Client: The target is the FAD-binding FR-type domain of the oxidoreductase NdmD from Pseudomonas putida: PTHYICEVVTRTQETGDINSYWLKPIGYPLPAFSPGMHISITTPEGSIRQYSLVNGPDERESFIIGVKKEIQSRGGSRSMHEDVKVGTQLKVTLPRNGFPLV

The starting antibody Fv, numbered sequentially along each chain, is: VH: EVQLVQSGAEVKKPGASVKVSCKASGYNINLFSVHWVRQAPGQGLEWIGGIFPVLDDTYYRRKFQGRVTMTADTSTSTVYMELSSLRSEDTAVYYCARRRYSRRSSSAAFAYWGQGTLVTVSS VL: DVQVTQSPSSLSASVGDRVTITCRSSQSLLSSNGNNELSWYLHKPGKAPQLLIYDASKRASGVPDRFSGSGSGTDFTLTISSLQPEDFATYYCLQTVHEPRTFGQGTKVEIK

In silico complex, binder last:
Amino acid sequence: PTHYICEVVTRTQETGDINSYWLKPIGYPLPAFSPGMHISITTPEGSIRQYSLVNGPDERESFIIGVKKEIQSRGGSRSMHEDVKVGTQLKVTLPRNGFPLV
Amino acid sequence: EVQLVQSGAEVKKPGASVKVSCKASGYNINLFSVHWVRQAPGQGLEWIGGIFPVLDDTYYRRKFQGRVTMTADTSTSTVYMELSSLRSEDTAVYYCARRRYSRRSSSAAFAYWGQGTLVTVSS
Amino acid sequence: DVQVTQSPSSLSASVGDRVTITCRSSQSLLSSNGNNELSWYLHKPGKAPQLLIYDASKRASGVPDRFSGSGSGTDFTLTISSLQPEDFATYYCLQTVHEPRTFGQGTKVEIK
Repeated sequence: PTHYICEVVTRTQETGDINSYWLKPIGYPLPAFSPGMHISITTPEGSIRQYSLVNGPDERESFIIGVKKEIQSRGGSRSMHEDVKVGTQLKVTLPRNGFPLV
Repeated sequence: EVQLVQSGAEVKKPGASVKVSCKASGYNINLFSVHWVRQAPGQGLEWIGGIFPVLDDTYYRRKFQGRVTMTADTSTSTVYMELSSLRSEDTAVYYCARRRYSRRSSSAAFAYWGQGTLVTVSS
Repeated sequence: DVQVTQSPSSLSASVGDRVTITCRSSQSLLSSNGNNELSWYLHKPGKAPQLLIYDASKRASGVPDRFSGSGSGTDFTLTISSLQPEDFATYYCLQTVHEPRTFGQGTKVEIK
């Protein structure tokens, strides 16, 4: 599938303006993806935002992203910071032709 | 096993700069922020700032803003802290530290520390 | 900046004593995750600090169960139930909810 419901299993403030999130697909193993691939997340605010995967070869249980809190406008990244906690479920979408992580 | 190994002691004159390295092993450096903490003689621990290497994002305590630069080289798994315009009060042991992680929980608490780098600033 | 104040600044104790150190924050340390993000460290001269307690009350890996933490909001306590010779050190709390991250000023635990 290219659409996943993921549970946030880890949320951590890395710096004052960045949280890291580890997102485990519910009901499916982590799909193959290319290094540096982006995923799309429907944020709690409702907008769709893209985030780069930071996974290395050994991180195969969760999608791992960093989310910078931006001062500006639509509130998508802000809602990730404010409304997403461990246990929150998020819709995650992958690009159609991602390459496998080997 | 996670290890953080720092560069050796430095002696500097006021006005110079120092660049301390922190080489990480046992984990993917892109996954976790690395923070710098110092202890001047007779003083407590002081947080300087941190870097999240994959996004090249830094956050510095205000008193160091403009004098500190933190960088990362993911190809060598090394984080650097450079402190410029050194003063005698910058004499301290400088530590790099990484946050805790386990599958059951995460925390911003510093579970892994480098051995410390003594920087001495004297005329 | 969030101020974190430890009490006492120093104390003298004997092996076997119960030691209590407090940490008071100028702002609540309850994060949006529902955790009190206050940690405790042991620091000896010439060595790196060692994490003892995270999230106010959880012991870090390998830390003996004589160390315990408690508290919520703004008031936190580290307790050493029976002081051992290796426990003579300076102890620090650290808050990580607010940037800049701030340590308490330290508590030196000395042999009596």

Consultant: Every structure and effect described here comes from computational prediction rather than measurement.

Client: Explain what heavy-chain S33A with light-chain R101W does to binding.

Consultant: Heavy-chain S33 hydrogen-bonds to the side chain and backbone of target E14, and light-chain R101 to the backbone of target Q13 and E14. The pair greatly impairs predicted binding, so the starting design remains our reference, the best so far. No reliable complex emerges. Lost hydrogen bonds around target E14 are a plausible cause, though either substitution could be responsible.

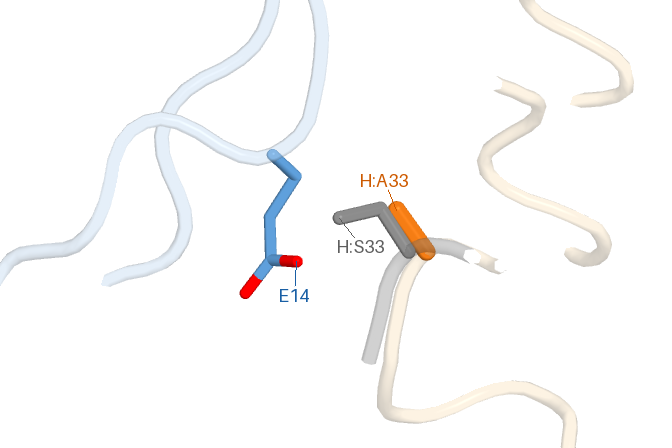
Heavy-chain S33A near target E14, with the old side chain gray, the new one orange and the target blue. These views use one predicted model apiece and draw its polar contacts as dashes; the text counts only contacts that most of the models share.

Client: How does heavy-chain S107H with light-chain R101N compare with the reference in affinity?

Consultant: Heavy-chain S107 only grazes target T12, while light-chain R101 holds the backbone of target Q13 and E14. Predicted affinity falls far short of the reference. The antibody cannot be placed with confidence, perhaps because asparagine is too short to replace arginine's bonds.

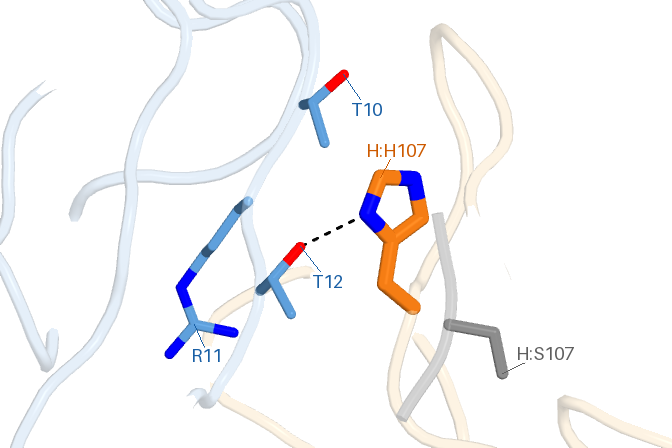
Heavy-chain S107H beside target T10, R11 and T12.

Client: Is light-chain S32Y deleterious to binding?

Consultant: That serine hydrogen-bonds to target R11. The substitution is predicted to be neutral, and the reference stays. Tyrosine lies against target R11 and bonds to the backbone of R11 and T12, but lost heavy-chain contacts with target E59 and W22 may offset this.

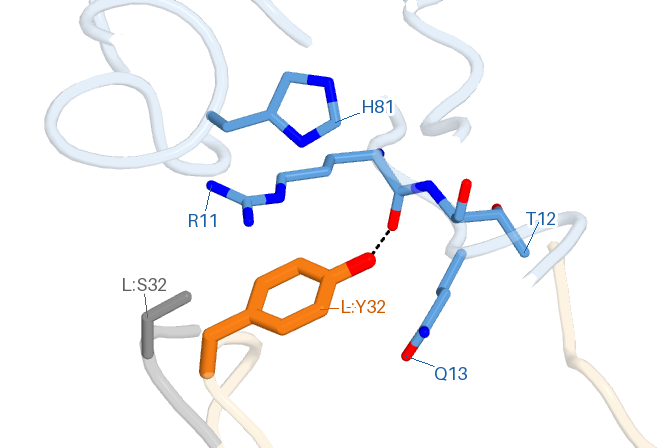
Light-chain S32Y beside target R11, T12, Q13 and H81.

Client: What would you expect heavy-chain N28K with light-chain S32Q to do to binding strength?

Consultant: Heavy-chain N28 hydrogen-bonds to target E59 and the backbone of target V54; light-chain S32 bonds to target R11. I would expect weaker binding, so neither is kept. Glutamine retains target R11 and reaches the E82 backbone, but lysine merely rests against target P57, and heavy-chain L31 loses much of its packing. Those heavy-chain losses may outweigh the gain.

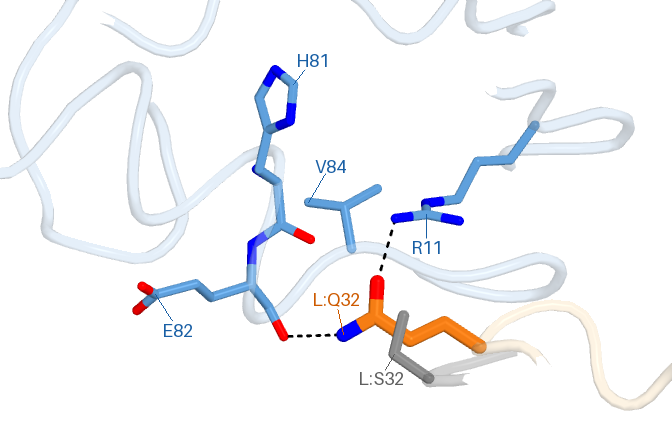
Light-chain S32Q beside target R11, H81, E82 and V84.

Client: Would heavy-chain D57S with R104Y be preferred over the reference?

Consultant: Heavy-chain D57 bonds to target T15, touches I18 and forms a salt bridge with K68, but sits near the like-charged target D17. Heavy-chain R104 has no stable partner. The variant is predicted to bind better and becomes the reference. Serine keeps the bond to target T15, while tyrosine covers target E7, V9 and V86, hydrogen-bonding to E7 and pairing backbone to backbone with V9. Both the added surface and the relief of repulsion could help.

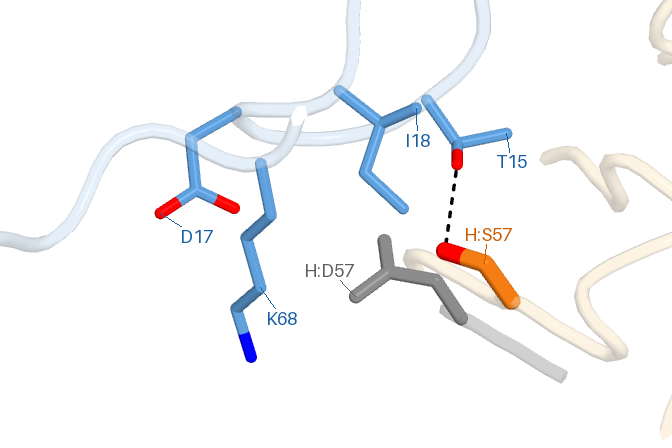
Heavy-chain D57S beside target T15, D17, I18 and K68.

Client: Would dropping heavy-chain L31M with light-chain E99T from the panel mean missing a better binder?

Consultant: Heavy-chain L31 nestles among target W22, V54, E59 and I64; light-chain E99 bonds to the backbone of target G16. Drop it, as predicted binding declines sharply. Methionine keeps only target E59, threonine bonds to target Q13, and the antibody shifts position. Branched leucine may fit this largely hydrophobic patch better, although the two effects are not separated.

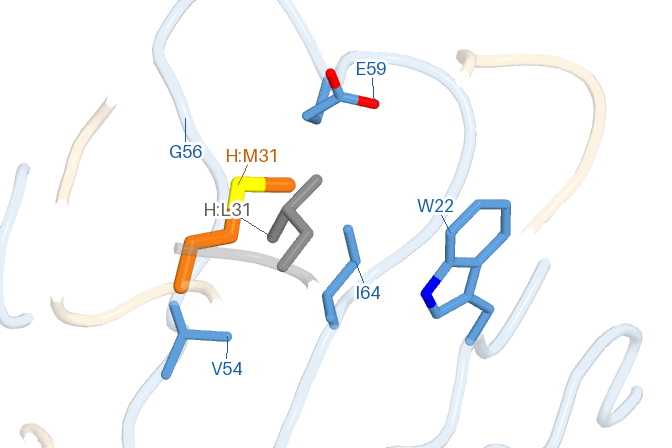
Heavy-chain L31M beside target W22, V54, E59 and I64.

Client: Explain what heavy-chain R99F with light-chain E99N does to binding.

Consultant: Heavy-chain R99 touches target T12, forms a salt bridge with E14 and bonds to S20; light-chain E99 meets the target G16 backbone. Predicted binding is essentially unchanged, so the reference stands. Phenylalanine retains only target T12, while asparagine preserves the G16 bond. The salt bridge seems dispensable here, perhaps because new packing against target T10, I18 and S20 compensates.

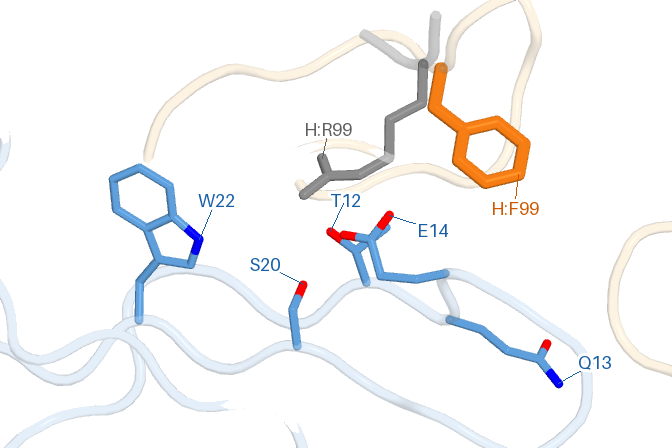
Heavy-chain R99F beside target T12, E14 and S20.

Client: How does heavy-chain L55F with R103P compare with the reference?

Consultant: The leucine rests on target I18 and G66; the arginine touches target V9 and forms a salt bridge with E61. The variant outperforms the reference in the predictions and replaces it. Phenylalanine keeps the same partners, proline just brushes target V9 and T10, and heavy-chain S106 gains packing against target R11. The larger ring may fill space over the glycine, and proline may stiffen the loop, but neither is tested alone.

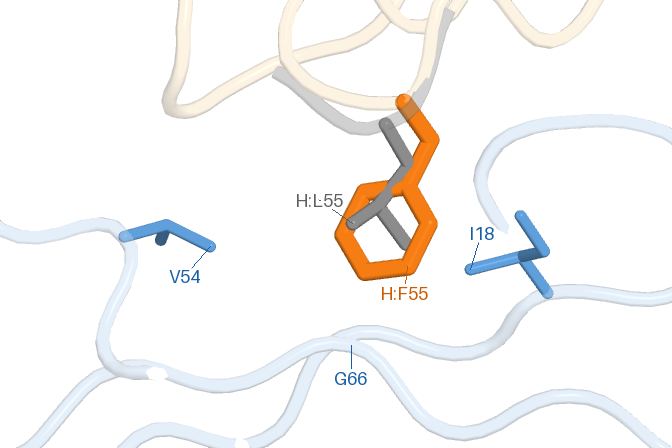
Heavy-chain L55F beside target I18, V54 and G66.

Client: Is heavy-chain Y104R with light-chain S32D deleterious?

Consultant: Heavy-chain Y104 covers target E7, V9 and V86, and light-chain S32 bonds to target R11. The pair is predicted to be deleterious and is set aside. Arginine forms a salt bridge with target E7 and aspartate another with target R11. The backbone bond to target V9 survives, but the ring's packing disappears, which probably costs more than the charge pairs return.

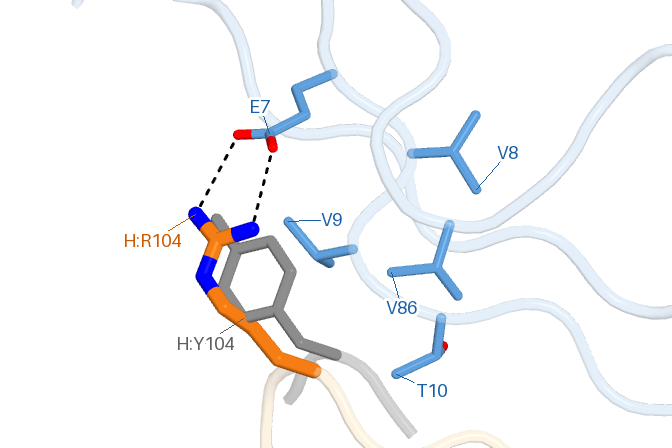
Heavy-chain Y104R beside target E7, V9 and V86.

Client: What would you expect from heavy-chain Y104R paired with heavy-chain F52Y?

Consultant: Heavy-chain F52 lies against target E14, T15 and I18, and heavy-chain Y104 against target E7, V9 and V86. Binding is expected to weaken, leaving the reference in place. The new tyrosine loses target T15, while arginine bonds to target E7 and V9 but retains packing only with V86. Both rounds with this reversal decline, suggesting that the aromatic ring matters.

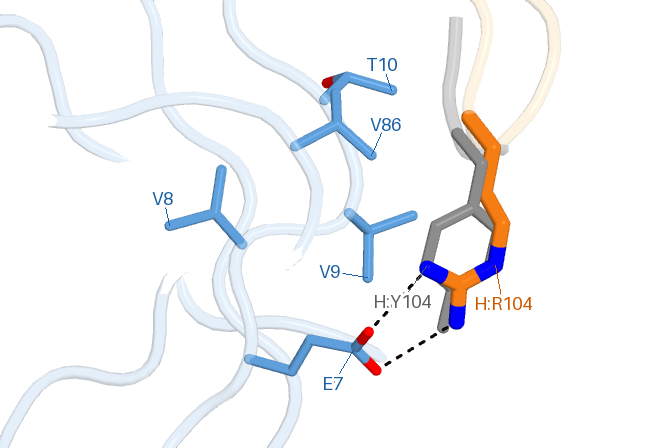
Heavy-chain Y104R beside target E7, V8, V9, T10 and V86.

Client: Would heavy-chain S102I with light-chain S32D be preferred over the reference?

Consultant: Heavy-chain S102 skims target T10, and light-chain S32 bonds to target R11. This variant is predicted to bind better and is the new reference. Isoleucine still makes little contact, whereas aspartate forms a salt bridge with target R11 and touches K85. An acid plausibly suits those basic neighbours, and losing heavy-chain Y104 may have masked that earlier. A contribution from isoleucine remains possible.

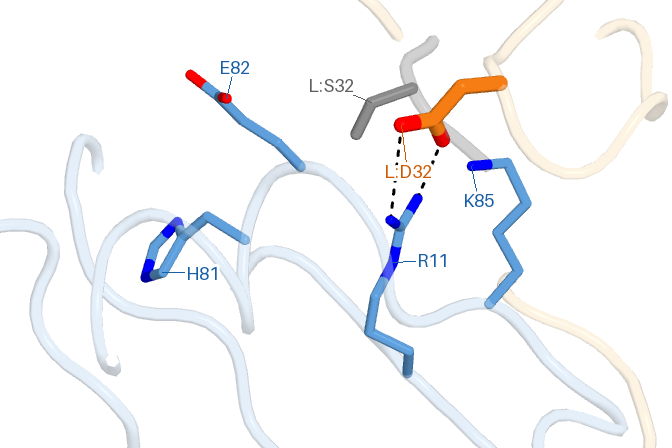
Light-chain S32D beside target R11, H81, E82 and K85.

Client: Would dropping heavy-chain V54F mean missing a better binder?

Consultant: This valine touches the target's own V54. Keep the substitution: predicted binding is slightly better, making it the reference. Phenylalanine holds that contact and extends to target S52, so a little extra buried surface probably explains the gain.

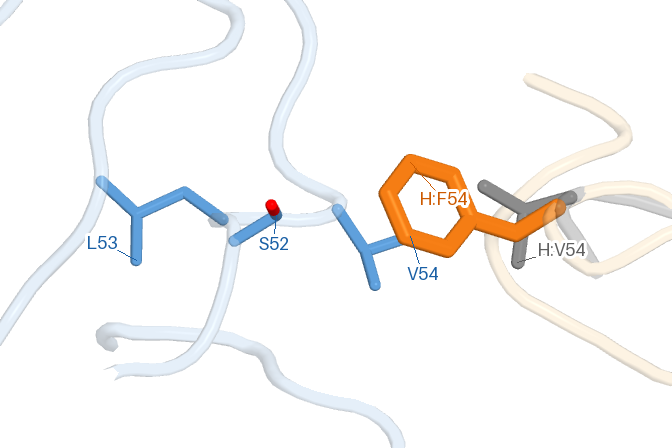
Heavy-chain V54F beside target S52, L53 and V54.

Client: Explain what heavy-chain S33N with F55D does to binding.

Consultant: The serine hydrogen-bonds to target E14, and the phenylalanine covers target I18 and G66. Together the substitutions severely impair predicted binding and are discarded. There is no dependable structure to inspect, but asparagine may crowd target E14, and aspartate would bring charge onto a nonpolar patch.

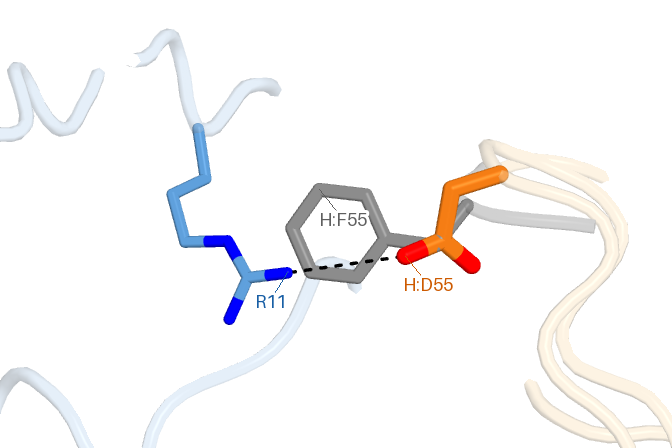
Heavy-chain F55D with target R11, the old binder superimposed on the new pose.

Client: How does heavy-chain S33K with Y101V compare with the reference?

Consultant: Heavy-chain S33 grips target E14, while heavy-chain Y101 leans on target T10 and W22. The variant falls far short in predicted affinity, with no convincing placement. Although lysine complements glutamate in charge, it may be too long for the serine's space, and valine may not span the surface that tyrosine covers.

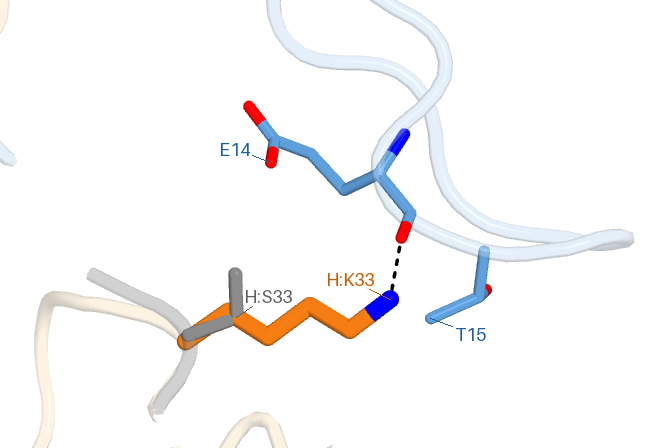
Heavy-chain S33K with target E14 and T15, the old binder superimposed on the new pose.

Client: Is heavy-chain F54V with Y101F deleterious?

Consultant: Heavy-chain F54 contacts target S52 and V54, and heavy-chain Y101 contacts target T10 and W22. The pair is deleterious in the predictions, so the reference holds. Valine gives up target S52, undoing a slight gain, while the new phenylalanine keeps tyrosine's partners. The missing hydroxyl may also matter, but the contacts do not show why.

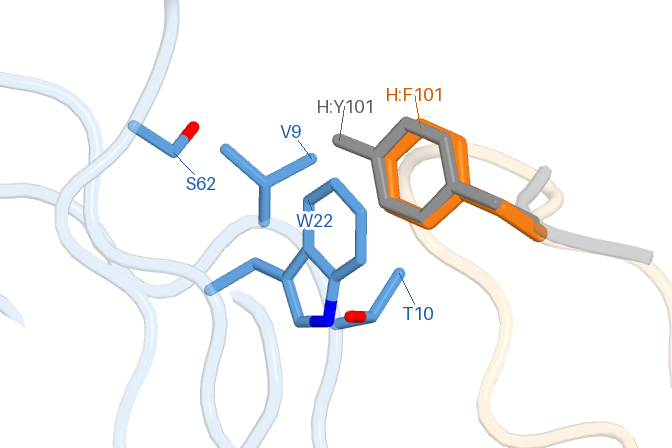
Heavy-chain Y101F beside target V9, T10, W22 and S62.

Client: What would you expect heavy-chain S106Q to do, if anything?

Consultant: The serine hydrogen-bonds to the backbone of target R11. I would expect essentially no change in binding, and the reference stays. Glutamine keeps that bond and adds packing against target R11 and V86, but light-chain N33 loses its bond to the target V86 backbone, possibly an even trade.

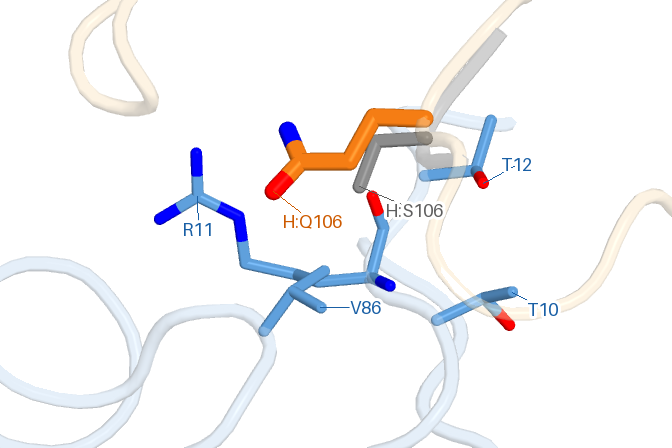
Heavy-chain S106Q beside target T10, R11, T12 and V86.

Client: Would heavy-chain G50Y with Y101L be preferred over the reference?

Consultant: The glycine scarcely reaches target T15, and the tyrosine lies against target T10 and W22. The reference is predicted to bind far better. The variant has no trustworthy bound arrangement. A bulky ring may not fit where glycine sits, and leucine may replace a flat aromatic face poorly.

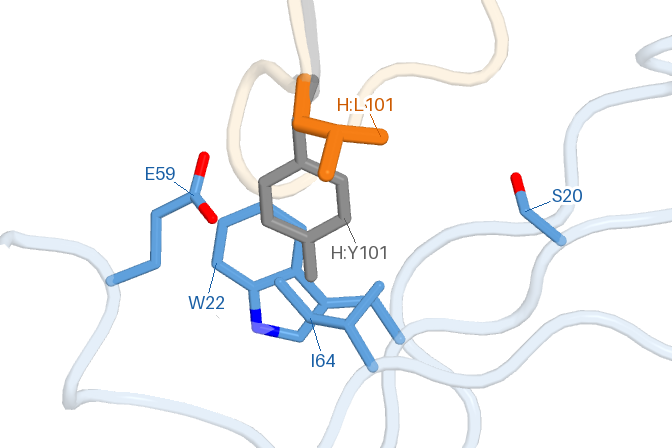
Heavy-chain Y101L with target S20, W22, E59 and I64, the old binder superimposed on the new pose.

Client: Which design is best overall?

Consultant: It carries heavy-chain V54F, L55F, D57S, S102I, R103P and R104Y, plus light-chain S32D. Its interface is confidently modelled, and it is predicted to bind far better than the start. Its sequence is: VH: EVQLVQSGAEVKKPGASVKVSCKASGYNINLFSVHWVRQAPGQGLEWIGGIFPFFDSTYYRRKFQGRVTMTADTSTSTVYMELSSLRSEDTAVYYCARRRYIPYSSSAAFAYWGQGTLVTVSS VL: DVQVTQSPSSLSASVGDRVTITCRSSQSLLSDNGNNELSWYLHKPGKAPQLLIYDASKRASGVPDRFSGSGSGTDFTLTISSLQPEDFATYYCLQTVHEPRTFGQGTKVEIK

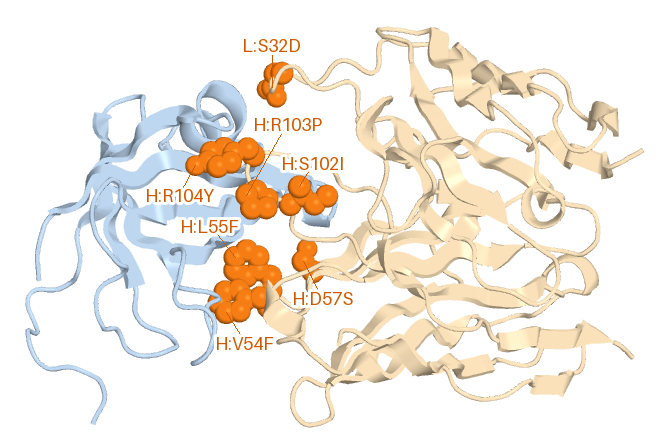
The final complex, with the target pale blue, the binder pale orange and side chains differing from the start as orange spheres.

Client: What does this target want from a binder?

Consultant: The predictions favor a polar centre around target Q13 and E14, held by small heavy-chain S33 together with heavy-chain H35 and light-chain R101. These hydrogen bonds appear harder to replace than the salt bridge from heavy-chain R99.

Around that centre, they favor hydrophobic and aromatic heavy-chain residues: L31 against target W22 and I64, F54 against target S52 and V54, F55 over target I18 and G66, Y101 against target T10 and W22, and Y104 along target E7, V9 and V86. The preferred design also has an acid at light-chain 32, near target R11 and K85, and a small neutral residue at heavy-chain 57, near target D17. Most of these preferences are inferred from paired substitutions; only heavy-chain V54F shows a gain on its own, and a slight one.

The predictions argue against replacing heavy-chain N28, L31, S33 or Y101, or light-chain R101, and against bulk at heavy-chain 50 or charge at heavy-chain 55. They also discourage trading the packing of heavy-chain Y104 for a salt bridge, and suggest that extra contacts bring little when existing ones are lost in exchange.